The starting design is a helical minibinder of 77 residues, modelled against the chaperone NapD from Campylobacter ureolyticus.

Starting design: SSLRDRLREIIQAFKENPPSPEEMAEYGARMKRMASEEGIKEVWKELMEEFKAEEDENSLIALAYAAHLYVRFVKHQ

Target sequence: MNISSLVVNLIDKNGLNLAIENLNKIKNCEVIAHQNNQIVVVLECESFDEQIKTFKEIECLENVKEACMVYNYEDSDVSLKQNFIDEVLNKELKAGVIKYSGNVKV

Here is the predicted structure of the unmutated complex.
């Protein structure tokens, strides 16, 4: 089981309700809270492949500027998966917006 | 202390600083112990609304950390 929390940043906050509706259609994705142009979601995925697919699906939604991983938990061997998560986290750190940490091993 | 106070303390800690891996493990253990207490899901919903109403980025980020622990240890009880 892979559990991750994200902050989804919208381009236009006036589209908040539609963005929440679209996020609610995504398998394994639960909307938790929102403020202004930001939405907190939690992903519950059975596998790393599902987690990647879901994350990319969120990034591709209309009105989504970016999705920032806040925290990630994995319970499997993660050597290849760690490289992907590190790349996502490093991109967000370089963007200087929302930063974060999780249960990531090098 | 009350269940509400104990859960609020965890969320407030996330708001003040991003947790280290060691802190996240400790907060996880505390959340796990609270998971069997009656009313935990109702208290979570109340606190979530309180922190959403503060309308600041740090409160939203704190909810992201806390929601992770809630889903992991509480939601499926």
């Amino acid at each position: 089981m892979n559990i991750s929390s994200l902050v989804v940043n919208l381009i236009d906050k006036n589209g908040l309700n539609l963005a929440i509706e679209n996020l609610n259609k995504i398998k394994n994705c639960e909307v938790i809270a929102h403020q202004n142009n930001q939405i907190v979601v939690v992903l519950e995925c059975e596998s790393f492949d599902e987690q990647i697919k879901t994350f990319k699906e969120i990034e591709c939604l209309e009105n989504v500027k970016e999705a920032c991983m806040v925290y990630n938990y994995e319970d499997s061997d993660v050597s290849l998966k760690q490289n992907f998560i590190d790349e996502v986290l490093n991109k967000e750190l370089k963007a200087g917006v929302i930063k974060y940490s999780g249960n990531v091993k090098v | 202390s009350s269940l509400r106070d104990r859960l609020r303390e965890i969320i407030q800690a996330f708001k003040e600083n991003p947790p280290s891996p060691e802190e996240m493990a400790e907060y996880g253990a505390r959340m796990k112990r609270m998971a069997s207490e009656e009313g935990i899901k109702e208290v979570w919903k109340e606190l979530m609304e309180e922190f959403k109403a503060e309308e600041d980025e740090n409160s939203l980020i704190a909810l992201a950390y806390a929601a992770h622990l809630y889903v992991r240890f509480v939601k499926h009880q």

The binder's helix 4 lies across the target's strands, running from NapD Gln35 and Val40 at one end to Ile3 and Glu44 at the other. Helices 2 and 3 and nearby loops add further contacts. All structures and effects here are computed, and none has been confirmed by experiment. Each variant is compared with the parent sequence, meaning the highest-ranked design up to that point.

## Variant 1: L60K

Binder Leu60, in helix 4, rests against NapD Ala33, His34, Gln35, Gln38 and Val40. What does lysine do here?

Result: The variant ranks far lower. No reliable pose is predicted, so its contacts are unknown. A charge is probably costly to bury against these strands.

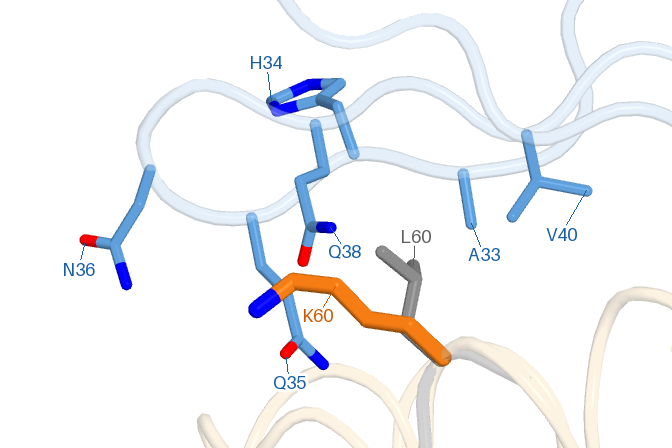
L60K laid onto the parent's pose, with the old side chain gray, the new one orange and NapD residues, including His34, Gln38 and Val40, blue. Each close-up shows one of several predicted models, with close polar atoms joined by dashes; only those that persist from model to model count as bonds in the text.

## Variant 2: A67M

Binder Ala67, also in helix 4, touches NapD Ile32. How does methionine compare?

Result: It comes out behind in the prediction. Met67 reaches NapD Ile32 and Val42, but binder Met48 loses the former and binder Val71 the latter. The longer side chain seems to displace its neighbours.

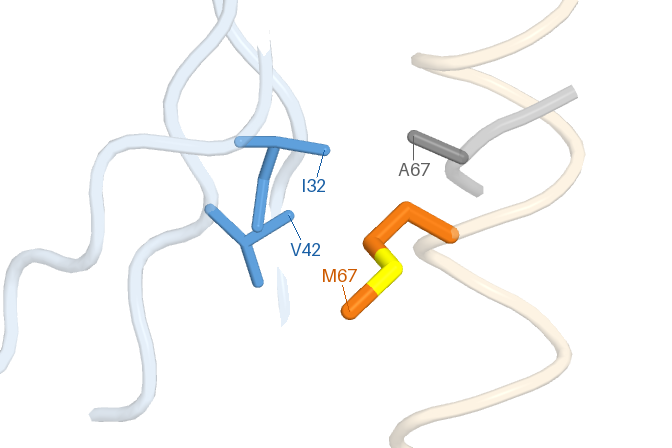
A67M beside NapD Ile32 and Val42.

## Variant 3: L63H

Leu63 in the binder's helix 4 only grazes NapD Ala33. What follows when it becomes histidine?

Result: The predicted effect is negative. His63 has no lasting target contact, and helix 3 rearranges its contacts: binder Met48 and Lys52 lose theirs while Phe51 meets NapD Ala33 and Gln35. Leucine may help position the binder's own helices.

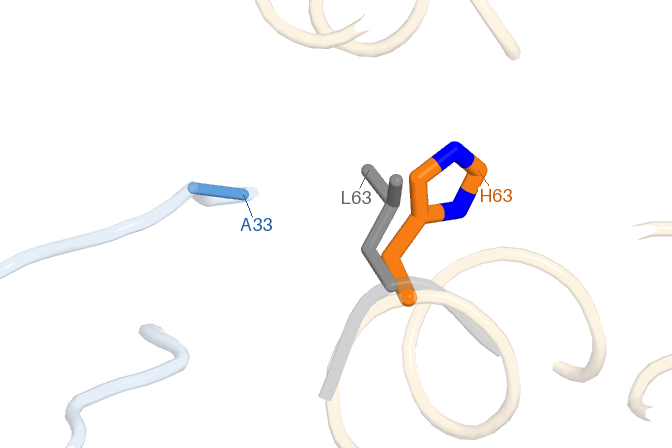
L63H beside NapD Ala33.

## Variant 4: L60I

Binder Leu60 contacts NapD Ala33 through Gln35, along with Gln38 and Val40. How does its isomer isoleucine fare?

Result: Predicted affinity is higher, and L60I joins the parent sequence. Ile60 keeps NapD His34, Gln38 and Val40, leaves Ala33 and Gln35, and reaches Val7. Branching nearer the backbone may fit this valine-bearing surface better.

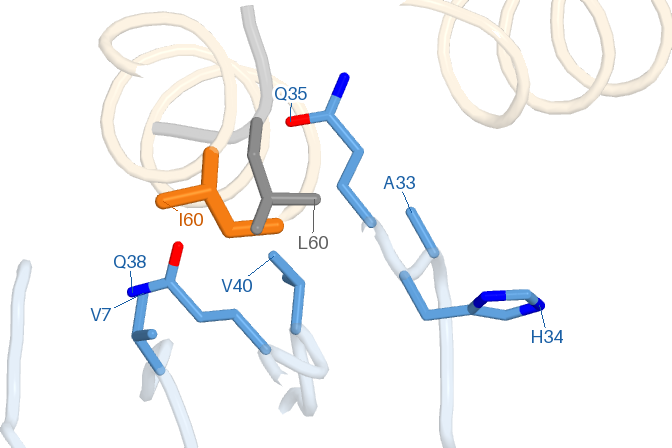
L60I among NapD residues including Val7, His34, Gln38 and Val40.

## Variant 5: R72F

Binder Arg72, late in helix 4, lies against NapD Ile3 and Tyr73. What is the effect of phenylalanine?

Result: The replacement is expected to hurt greatly, and the binder cannot be placed with confidence. A rigid ring may be a poor substitute for arginine's flexible chain and polar tip.

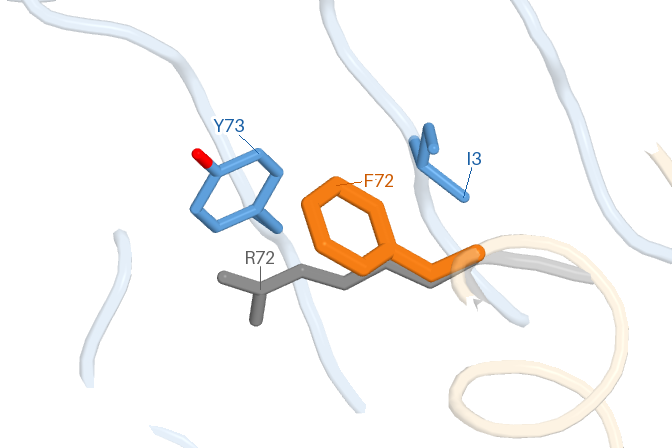
R72F laid onto the parent's pose, beside NapD Ile3 and Tyr73.

## Variant 6: K52A

In the parent sequence, Lys52 of helix 3 leans on NapD His34. What happens with alanine?

Result: The variant comes out ahead in the prediction, so K52A is carried forward. Ala52 makes a backbone hydrogen bond to NapD Gln35. A small side chain plausibly lets the main chain settle there more easily.

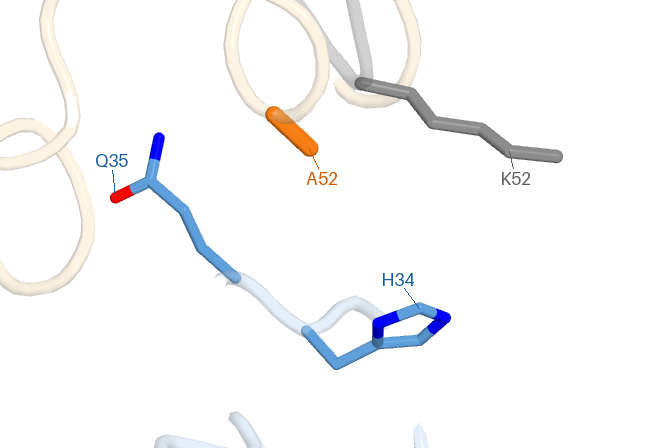
K52A near NapD His34 and Gln35, with the old binder laid onto the new pose.

## Variant 7: S59A

Binder Ser59, in helix 4, brushes NapD Gln35. Does alanine change the ranking?

Result: It ranks about the same and is not kept. Ala59 has no steady target contact, and although nearby contacts shuffle, the serine hydroxyl appears dispensable.

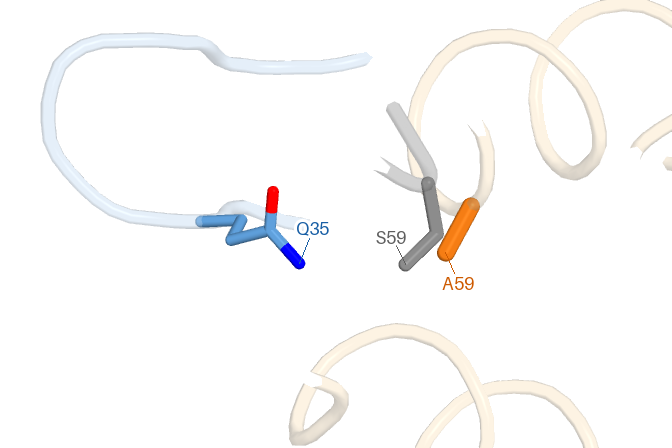
S59A beside NapD Gln35.

## Variant 8: I61F

Binder Ile61, in helix 4, sits against NapD Val70. How does phenylalanine do?

Result: Predicted affinity is essentially unchanged, and Ile61 stays. The ring touches NapD Val7 as well as Val70, which suggests there is room for bulk but little reward for it.

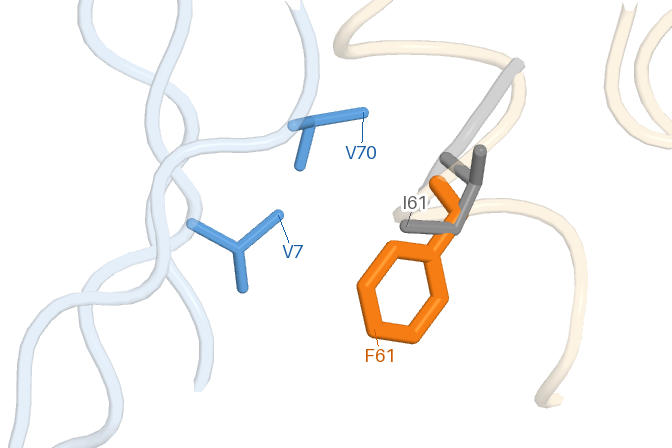
I61F with NapD Val7 and Val70.

## Variant 9: I60L

Binder Ile60 now contacts NapD Val7, Gln38 and Val40. With binder Ala52 in place, what does a return to leucine do?

Result: The variant ranks lower. Leu60 keeps those partners and adds NapD Gln35, but binder Ile61 loses NapD Val70 and binder Ala64 loses NapD Val40. Since leucine also reaches Val7 here, isoleucine's advantage probably lies in overall fit more than in that contact.

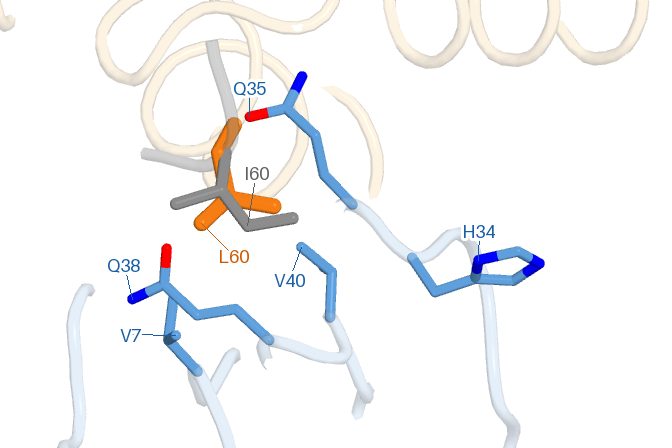
I60L among NapD Val7, His34, Gln35, Gln38 and Val40.

## Variant 10: A67Q

The methyl group of binder Ala67 meets NapD Ile32. What if glutamine takes this position?

Result: The predicted effect is strongly negative. Gln67 touches NapD Ile32 and Val42, the pose moves, and binder Ile60 loses NapD Val7 and Gln38. Together with A67M, this suggests that space is tight and that a polar amide adds a further cost.

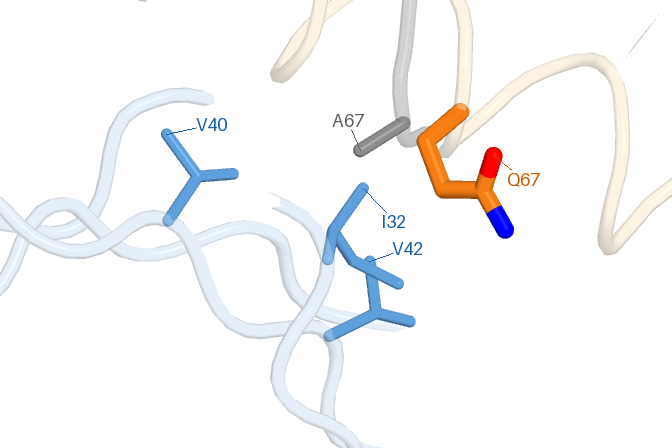
A67Q with NapD Ile32, Val40 and Val42.

## Variant 11: I60H

Binder Ile60 nestles among NapD Val7, Gln38 and Val40. How does histidine compare?

Result: It falls far behind in the prediction. His60 hydrogen-bonds to NapD Gln38 but leaves both valines. As with lysine, a polar side chain seems ill suited to a site that favors hydrophobic packing.

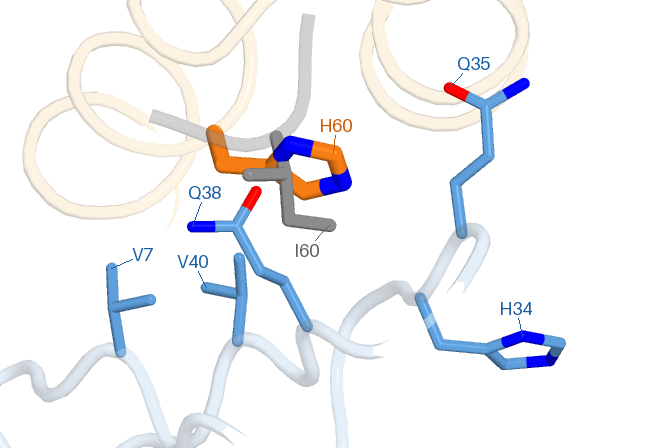
I60H among NapD Val7, His34, Gln35, Gln38 and Val40.

## Variant 12: S1P

Ser1, at the binder's N-terminus, makes no lasting contact with NapD. What does proline do?

Result: The predicted effect is neutral, and the parent sequence stands. Pro1 also stays clear of the target, which probably explains the outcome.

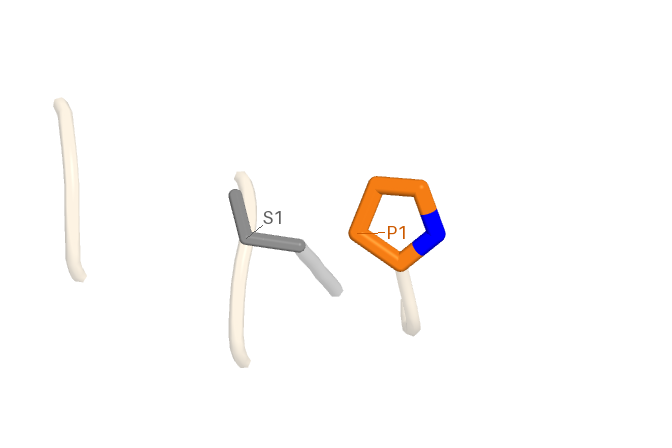
S1P, with no target residue near enough to draw.

## Variant 13: P21I

Binder Pro21, in helix 2, has only a glancing contact with NapD Ile98. How does isoleucine fare?

Result: It comes out about level and is not adopted. Ile21 finds no steady partner, so this position appears peripheral.

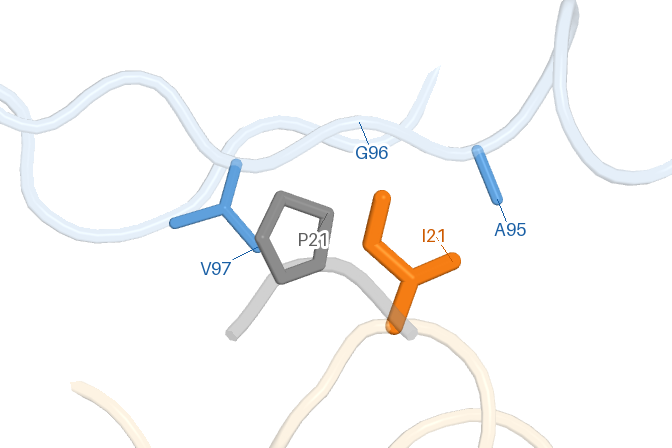
P21I near NapD Ala95, Gly96 and Val97.

## Variant 14: E22M

Binder Glu22, also in helix 2, has no regular target partner. What happens when methionine replaces it?

Result: The ranking hardly moves, and Glu22 remains. Met22 does not engage NapD either, so the charge seems unimportant to the interface.

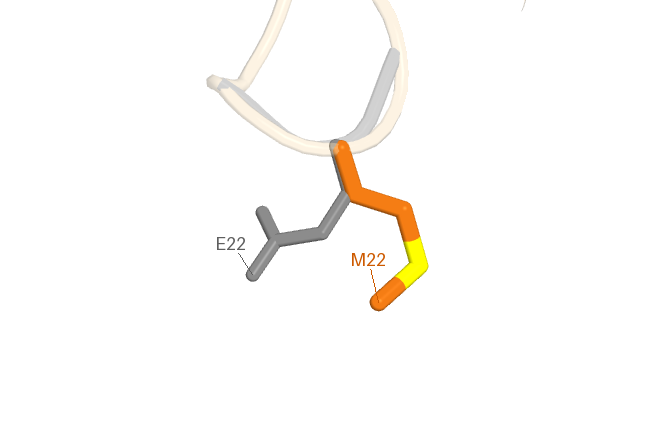
E22M with the old binder laid onto the new pose and no target residue near enough to draw.

## Variant 15: E55N

Binder Glu55, in the loop before helix 4, lacks a persistent target contact. What is the effect of asparagine?

Result: The replacement is expected neither to help nor to hurt, and is left out. Asn55 skims NapD Asn36, apparently too lightly to matter.

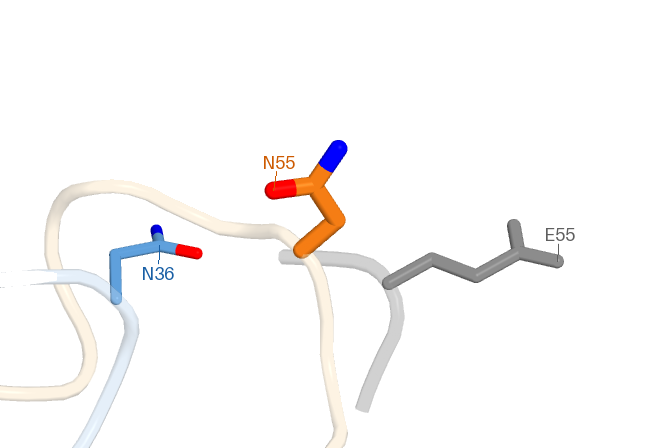
E55N beside NapD Asn36.

## Variant 16: K75L

Binder Lys75, in the C-terminal loop, forms salt bridges with NapD Glu30 and Glu44. What does leucine do in its place?

Result: Predicted affinity is about the same, and Lys75 stays. Leu75 gives up the salt bridges but rests against NapD Glu30. Ion pairs open to water often contribute little net energy, which may be the case here.

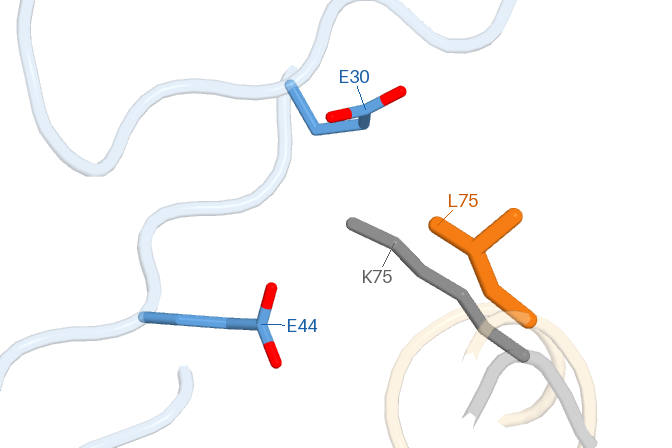
K75L with NapD Glu30 and Glu44.

## Variant 17: R72Y

Binder Arg72 touches NapD Ile3 and Tyr73, and in the current parent sequence also hydrogen-bonds to Tyr73. How does tyrosine compare?

Result: The variant ranks far lower. Tyr72 touches the same residues, but the hydrogen bond is gone and the binder shifts. Both aromatic replacements fare poorly, suggesting that arginine's reach, flexibility or charge matters.

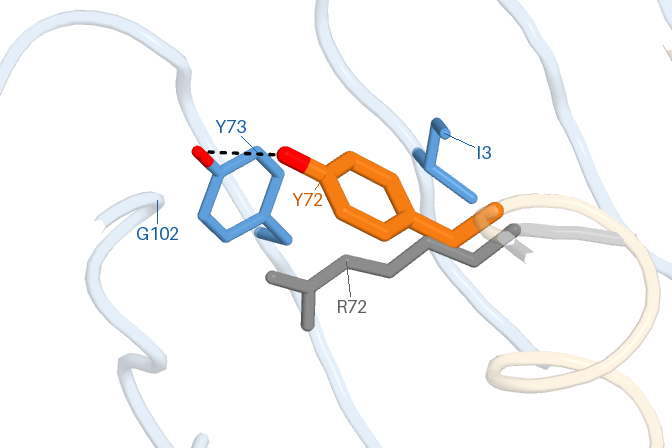
R72Y with NapD Ile3, Tyr73 and Gly102.

## Variant 18: M48V

Binder Met48, in helix 3, lies on NapD Ile32. What happens with the shorter valine?

Result: The predicted effect is positive, and M48V is kept. Val48 only brushes NapD Ile32 and Ala33. The pose shifts, with binder Ile60 trading NapD Val7 for Gln35 and binder Ile61 leaving NapD Val70. Less bulk may let the helices settle differently, but the contacts do not explain the gain.

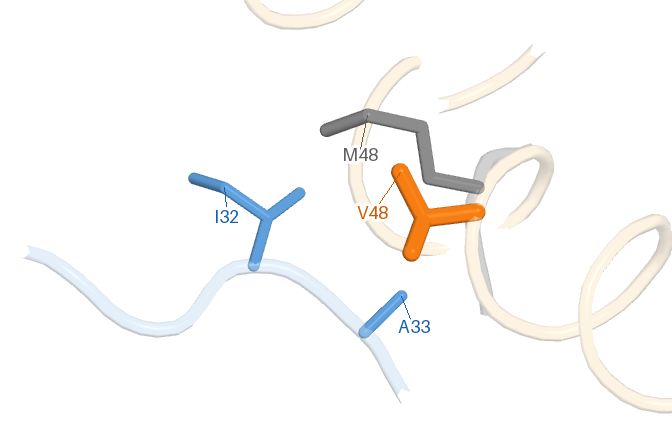
M48V beside NapD Ile32 and Ala33.

## The final design

The best design overall carries M48V, K52A and L60I. It ranks far higher than the start, and its interface is predicted with confidence.

Final sequence: SSLRDRLREIIQAFKENPPSPEEMAEYGARMKRMASEEGIKEVWKELVEEFAAEEDENSIIALAYAAHLYVRFVKHQ

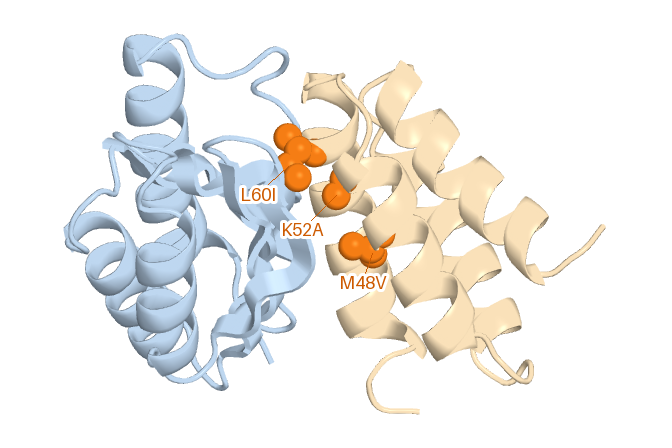
The whole final complex, with NapD pale blue, the binder pale orange and side chains that differ from the start as orange spheres.

## What NapD wants from a binder

The predictions favor a helix lying closely across the NapD strands. In the final model, binder Ala64 meets NapD Ser5, Val40 and Val70, binder Tyr65 and His68 cover NapD Val70 through Tyr73, and binder Val71 and His76 meet NapD Glu44. These positions are never varied, so their preferences remain untested.

Among the residues tried, the predictions favor hydrophobic, branched isoleucine at binder position 60, small alanine at 67 opposite NapD Ile32, and arginine at 72 beside NapD Ile3 and Tyr73. They also prefer compact Val48 and Ala52 in the binder's helix 3, with position 52 and the following loop making backbone hydrogen bonds to NapD Gln35.

They disfavor lysine or histidine at binder position 60, histidine at 63, longer side chains at 67 and aromatic rings at 72, while the replacements tried at 1, 21, 22, 55, 59, 61 and 75 make little difference. On this surface, a side chain that fits alongside its neighbours appears to count for more than one that simply reaches more of the target.